# Substitutions in an antibody Fv directed at glutaredoxin

The binder covered a patch of loops and helices on glutaredoxin from Candidatus Nanohalobia, a surface that mixed charged side chains, exposed backbone and nonpolar groups. All structures and outcomes described here were predicted by computation, and none was measured.

Target sequence: MSEEIEVFTTPTCPYCTKIKKWLDENNHSYKEHNVGEDKEQAKRMIQRTGQRGVPQTFIGDETVLGFQPDKIEKAIQKEIES

Starting Fv: VH: EVQLVESGPGLVKPSETLSLTCTVSRFTSYVDLWTWIRQPPGKGLEWIGGILLIGLTAYSSWAKSRVTISVDTSKNQFSLKLSSVTAADTAVYYCARGIRGGEKFTSYIDLWGQGTLVTVSS VL: DIQMTQSPSSLSASVGDRVTITCQSIKSSSDLSVGWYQQKPGKAPKLLIYETSNLQSGVPSRFSGSGSGTDFTLTISSLQPEDFATYYCAGVESGSSGTTFGQGTKVEIK

A model of the two together, with the target as the first chain:
Amino acid sequence: MSEEIEVFTTPTCPYCTKIKKWLDENNHSYKEHNVGEDKEQAKRMIQRTGQRGVPQTFIGDETVLGFQPDKIEKAIQKEIES
Amino acid sequence: EVQLVESGPGLVKPSETLSLTCTVSRFTSYVDLWTWIRQPPGKGLEWIGGILLIGLTAYSSWAKSRVTISVDTSKNQFSLKLSSVTAADTAVYYCARGIRGGEKFTSYIDLWGQGTLVTVSS
Amino acid sequence: DIQMTQSPSSLSASVGDRVTITCQSIKSSSDLSVGWYQQKPGKAPKLLIYETSNLQSGVPSRFSGSGSGTDFTLTISSLQPEDFATYYCAGVESGSSGTTFGQGTKVEIK
């Protein structure tokens, strides 16, 4: 499934805007979770990473905290190899 | 605009439980930490702990054995219980909102209640 | 737990002066940041600076923050009458929910 990228965001998060723009410009599709309003996804995010900060990007079994495009690209390549 | 108001008894007897409630005009986010901070008269600020709306809590090292923080989203309230109080627990108690800011996922307190004085005295 | 030490404990300054307050941690950590808070008598604290150097919305640009590692500074470039208050630094480690306040610095008019 090529859409295993999930981005956890809030509406007022500047780095969330940057990461979505970067994903779009690099032709990566993703599902966005607004963790300011979605209790279930906020809980899932925090339970998986131990962090309540946004953005967070889940790529299969990999997680990337914050705006780190190089780490996202590396995680995508790792997911392709598995 | 979000407002926070502390309420509860201003006088508590030694060895009893201090109990405070913070009423918020609205809870803003599942990732904000709804926080208690205190300030003994004439002294500095001391972070106690906080709660996420999903129920997950964080406490300072000294608070873990004596403090329970809880939230009731249906009432727009979160609360503090501090057991076995002594005169050292006399302070102004603030409820507050902790947000994550910047690039490093660090927490900062951007909204504060007016504070309520709690005196521990027999 | 991180401990934060502010200096000076108090200072006297005139309107227009440049004021510098420092905050040091005992424990060195590359992931340590500070927030700076202003508190006037009888009032709740107000956030000025978050993540060491970021100015909070609505705070005048005469306030600035800097530092890294164990040493952090709040600067008021030209002290105004409304700036007489007590200032607290607050140490925050990356990934931690906890906050450790310094003991405060009282800025008085002279």

Binder residues carry the label VH or VL, and unlabelled residues belong to the target. Numbering runs sequentially along each chain and follows no antibody scheme.

Initially, VH Tyr30 lay along Gly36 to Lys39, while VH Val31, VH Leu52 and VH Arg100 surrounded Arg52. VH Glu103 rested against Tyr15, and VH Phe105 covered a patch including Val54 and Leu65. Each variant was compared with the baseline, the best design up to that point.

## VH Gly98Asp

Introducing VH Gly98Asp increased the binder's predicted affinity. This CDR-H3 glycine had only grazed Arg52, whereas the aspartate formed a salt bridge with it and hydrogen-bonded to it through the binder's backbone. Pairing a carboxylate with the positive arginine probably explained the gain. The variant became the baseline.

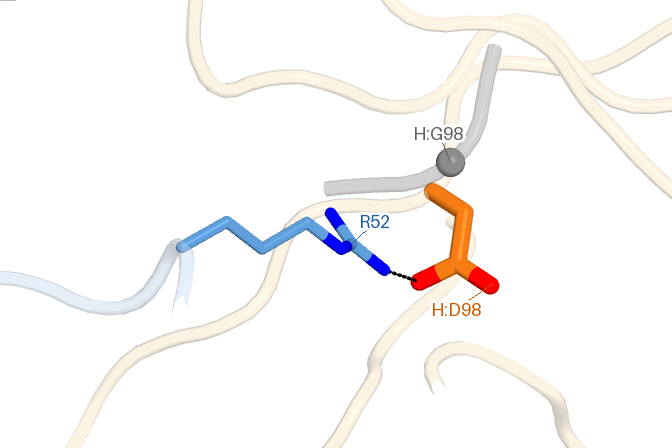
VH Gly98Asp beside Arg52, with the old residue gray, the new one orange and the target blue. In every panel, a dashed line is a polar contact in that particular model; some don't hold up in repeat predictions, and the text doesn't count them.

## VH Tyr30Gln

The change VH Tyr30Gln loosened the modelled hold on the target. Glutamine preserved this CDR-H1 position's backbone hydrogen bond with Gly36 and lay against Gly36, Glu37 and Lys39, but no longer Asp38. Giving up the broad ring without gaining hydrogen bonds may have been the cost. Tyrosine stayed.

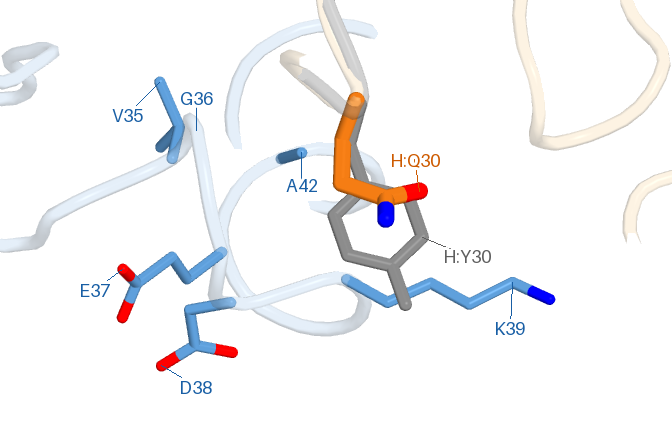
VH Tyr30Gln beside the target stretch from Val35 to Lys39.

## VH Asp98Glu and VL Ser97Asp

Relative to the baseline, VH Asp98Glu with VL Ser97Asp raised predicted affinity. VH Glu98 kept the backbone hydrogen bond to Arg52 but lost the salt bridge. That role passed to VL Asp97 in CDR-L3, where serine had scarcely reached the arginine. VH Arg100 also gained a hydrogen bond to Gln51. The new arrangement may have suited Arg52 better, although neither substitution was tested alone. Both were carried forward.

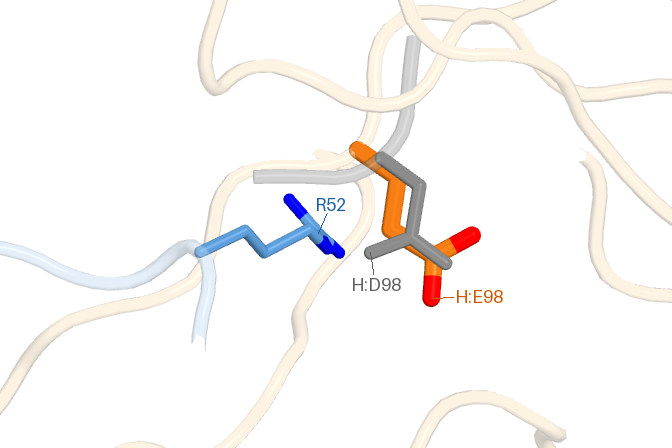
VH Asp98Glu beside Arg52.

## VH Thr28Arg and VL Gly95Arg

Introducing VH Thr28Arg and VL Gly95Arg left predicted affinity essentially unchanged. VH Arg28 replaced a glancing contact at Gly36 with a salt bridge to Glu37. VL Arg95 retained the backbone hydrogen bond to Gln51 and added packing against Gln51 and Leu65. The cost of desolvating and ordering long, charged side chains may have cancelled these additions. Neither was kept.

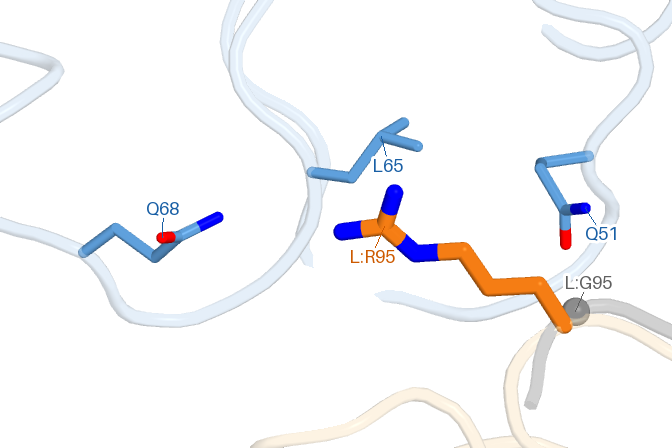
VL Gly95Arg with Gln51, Leu65 and Gln68.

## VH Leu52Ile and VH Ile99Ala

With VH Leu52Ile and VH Ile99Ala, the computed hold became tighter. In CDR-H2, leucine had packed against Arg52, while isoleucine only brushed Arg52 and Ile46. VH position 99 had marginal contact with Arg52 both before and after. These contacts did not explain the improvement. Both substitutions entered the baseline.

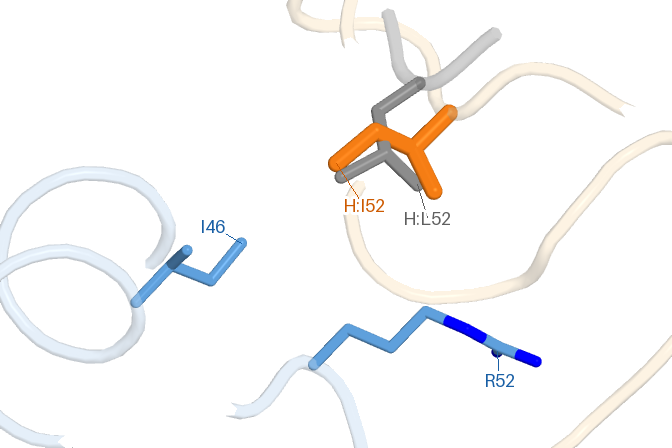
VH Leu52Ile with Ile46 and Arg52.

## VH Val31Tyr

Against that baseline, VH Val31Tyr sharply lowered predicted affinity. Valine had sat against Val35 and Arg52. Tyrosine kept the backbone hydrogen bond to Arg52 but spread over Thr10, Val35, Gly53 and Val54. Meanwhile, Arg52 gained packing from VH Leu33 and a salt bridge from VH Glu98. Despite these additions, the large ring may have disturbed a site better fitted to a compact side chain. Valine was retained.

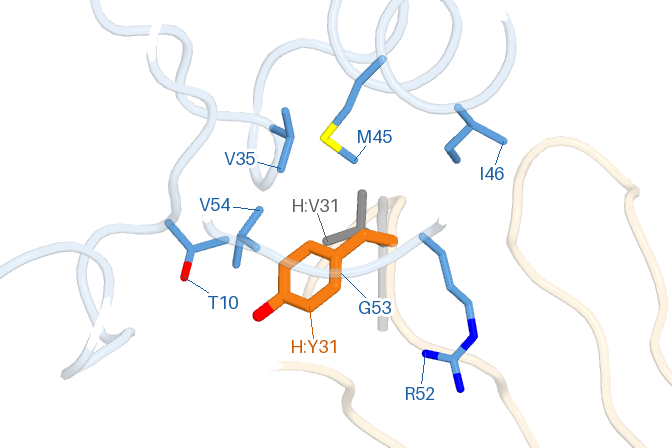
VH Val31Tyr among target residues including Thr10, Val35, Arg52 and Val54.

## VH Glu103Thr and VL Asp97Ala

Introducing VH Glu103Thr and VL Asp97Ala decreased predicted affinity. Threonine still lay against Tyr15 and also reached Phe67. Alanine made no lasting target contact, and the salt bridge to Arg52 moved to VH Glu98. Losing the VL carboxylate was a plausible cause, but its effect could not be separated from that of the VH substitution. The baseline stood.

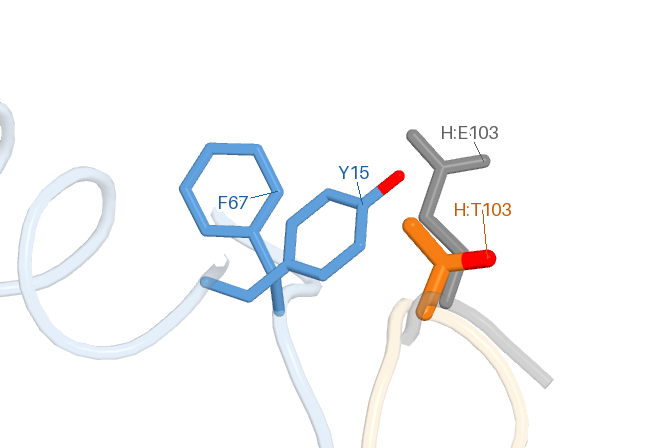
VH Glu103Thr with Tyr15 and Phe67.

## VH Gly102Ser

The change VH Gly102Ser tightened the predicted hold. Glycine had shared a backbone hydrogen bond with Phe67, whereas serine packed against Tyr15 and hydrogen-bonded to its backbone.

Other contacts shifted too. The backbone bond from VH Tyr30, which lay on Val35 in the baseline model, returned to Gly36, and VH Ile54 reached Ile46. VH Arg100 lost a backbone bond with Val54, and VH Phe105 left Gln56. A small hydroxyl-bearing side chain may have anchored CDR-H3 in a more favorable position. Serine was carried forward.

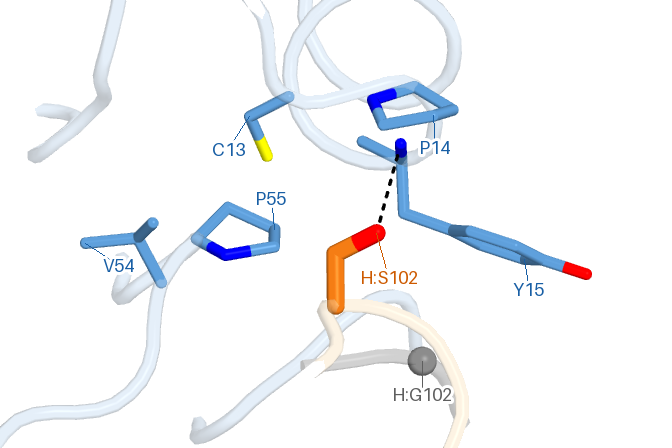
VH Gly102Ser with Cys13, Pro14, Tyr15, Val54 and Pro55.

## VH Tyr30Asn

VH Tyr30Asn kept predicted affinity at about the baseline level. Asparagine gave up packing against Glu37 and Asp38 but retained the Lys39 contact and the backbone bond with Gly36. It also added hydrogen bonds to the backbone of Val35, Gly36 and Glu37. These may have compensated for the missing ring, as the longer glutamine had not. Tyrosine remained in the baseline.

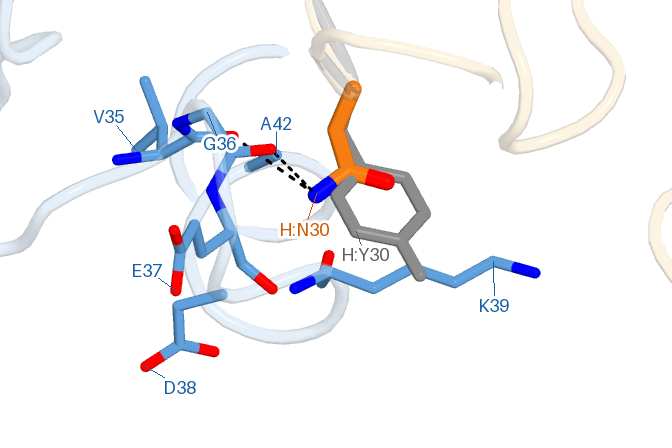
VH Tyr30Asn alongside Val35, Gly36, Glu37, Asp38 and Lys39.

## VH Tyr30Phe and VH Ser102Gly

Introducing VH Tyr30Phe and VH Ser102Gly decreased computed affinity. Phenylalanine lay along Gly36 to Lys39, with its backbone bond shifted to Val35. Glycine traded the Tyr15 contacts for its earlier bond with Phe67. Among other shifts, VH Arg100 regained its bond with Val54 and VH Ile54 left Ile46. The decline was consistent with undoing the serine's benefit, though removing the tyrosine hydroxyl could also have contributed. Neither substitution was adopted.

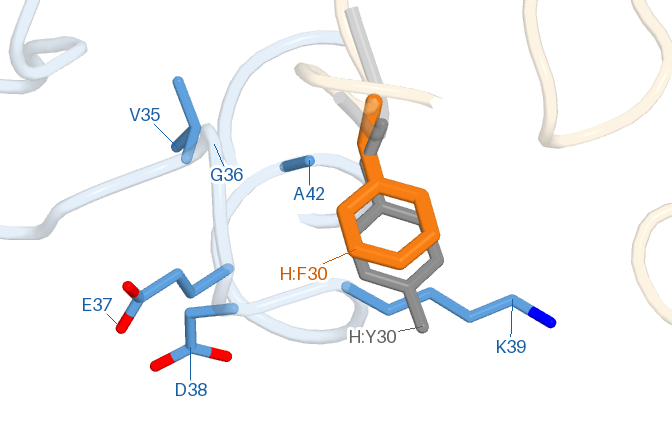
VH Tyr30Phe next to Val35 through Lys39 and Ala42.

## VH Ser29His and VH Glu103Val

With VH Ser29His and VH Glu103Val, the modelled hold became much looser. Serine had only skimmed the target, while histidine pressed against Thr10, Thr12 and Gly36. Valine maintained contact with Tyr15, but VH Ser102 lost its hydrogen bond there. VH Ile54 also left Ile46, and VH Phe105 regained Gln56. Either substitution might have displaced the loops, and both were dropped.

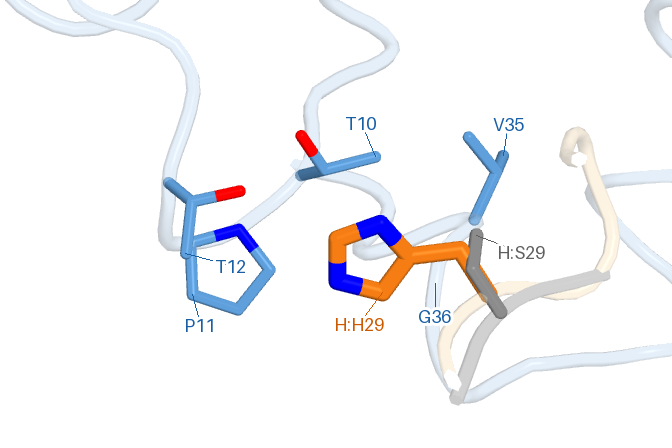
VH Ser29His with Thr10, Pro11, Thr12, Val35 and Gly36.

## VH Glu98Asp and VH Arg100Glu

Compared with the baseline, VH Glu98Asp with VH Arg100Glu greatly lowered predicted affinity. Both new residues formed salt bridges with Arg52, and the close approach of like charges disappeared. However, VH position 100 lost its hydrogen bond to Gln51 and its packing against Arg52. VH Ser102 also let go of Tyr15, and VH Ser107 lost a hydrogen bond to Arg52. Better charge pairing apparently could not repay the disruption to CDR-H3. The baseline was unchanged.

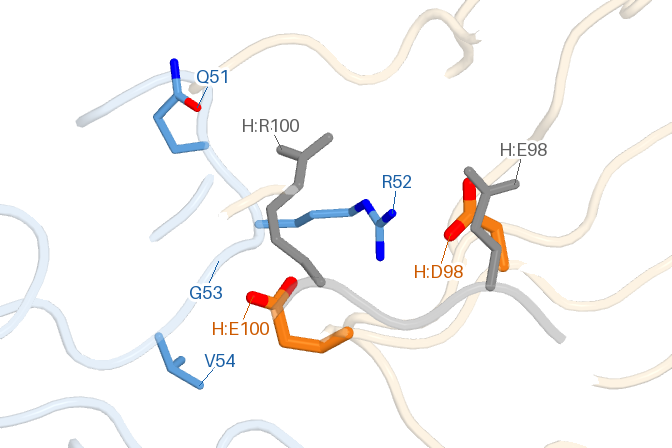
VH Arg100Glu and VH Glu98Asp with Gln51, Arg52, Gly53 and Val54.

## VH Tyr30Lys

Introducing VH Tyr30Lys greatly decreased predicted affinity. Tyrosine had lain along Gly36 to Lys39, but the lysine variant could not be placed reliably on the target, so its contacts were unknown. Lysine offered neither a flat ring nor a short amide, which may have mattered here. Tyrosine was kept.

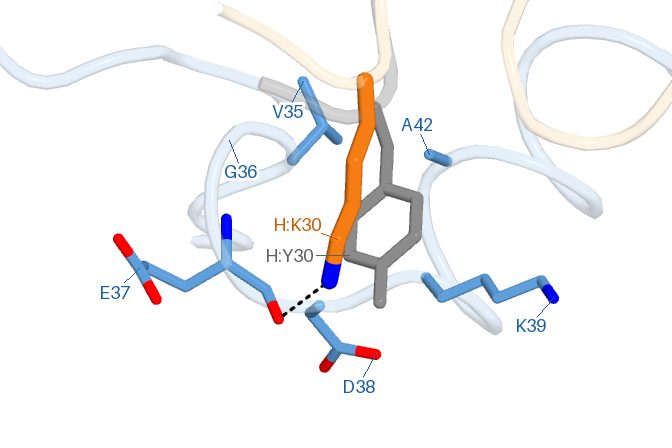
VH Tyr30Lys and the target segment from Val35 to Lys39.

## VH Phe105Leu

The change VH Phe105Leu made the predicted hold neither appreciably tighter nor looser. Phenylalanine had covered Gln51, Gly53, Val54, Pro55, Leu65 and Gly66, while leucine packed against only Gly53 and Leu65. A smaller hydrophobic side chain seemed sufficient, but phenylalanine remained in the baseline.

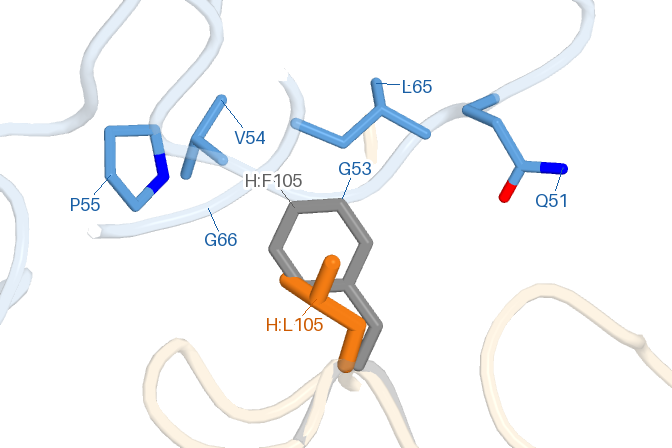
VH Phe105Leu with Gln51, Gly53, Val54, Pro55, Leu65 and Gly66.

## VH Phe105Lys

Relative to the baseline, VH Phe105Lys lowered predicted affinity steeply, and no dependable binding arrangement emerged. Since leucine had been tolerated, the likely problem was bringing a charge onto the largely nonpolar patch that phenylalanine had covered. The substitution was discarded.

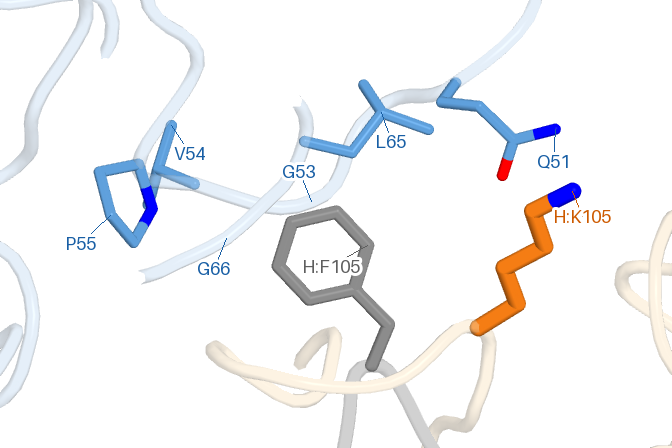
VH Phe105Lys and the target patch including Gly53, Val54 and Leu65.

## The final design

The best design was the one reached with VH Gly102Ser. It also carried VH Leu52Ile, VH Gly98Glu, VH Ile99Ala and VL Ser97Asp relative to the start. Its predicted affinity was far higher than that of the starting Fv, and its interface was modelled with confidence.

Final Fv: VH: EVQLVESGPGLVKPSETLSLTCTVSRFTSYVDLWTWIRQPPGKGLEWIGGIILIGLTAYSSWAKSRVTISVDTSKNQFSLKLSSVTAADTAVYYCAREARGSEKFTSYIDLWGQGTLVTVSS VL: DIQMTQSPSSLSASVGDRVTITCQSIKSSSDLSVGWYQQKPGKAPKLLIYETSNLQSGVPSRFSGSGSGTDFTLTISSLQPEDFATYYCAGVESGSDGTTFGQGTKVEIK

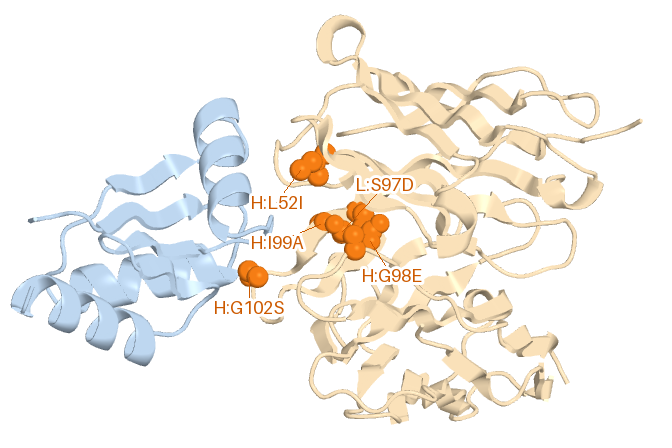
The final complex, with the target pale blue, the binder pale orange and side chains that differ from the start as orange spheres.

## What this target wanted from a binder

The predictions favored surrounding Arg52 with a carboxylate at VL position 97, backbone hydrogen bonds from VH Val31 and VH Glu98, and a hydrogen bond from VH Ser107. VH Arg100 belonged to this network despite its like charge. They also favored serine at VH position 102 against Tyr15, and VH Ile52 with VH Ala99 as a pair. VH position 105 suited a hydrophobic phenylalanine or leucine, while VH position 30 accepted tyrosine's packing or asparagine's hydrogen bonds.

The predictions disfavored lysine at VH position 30 or 105, glutamine at VH position 30, and bulky tyrosine at VH position 31. They also went against the paired substitutions that replaced VH Arg100 or VH Glu103, although individual blame remained uncertain. Extra contacts and salt bridges were no guarantee of higher predicted affinity, especially when existing hydrogen bonds were lost.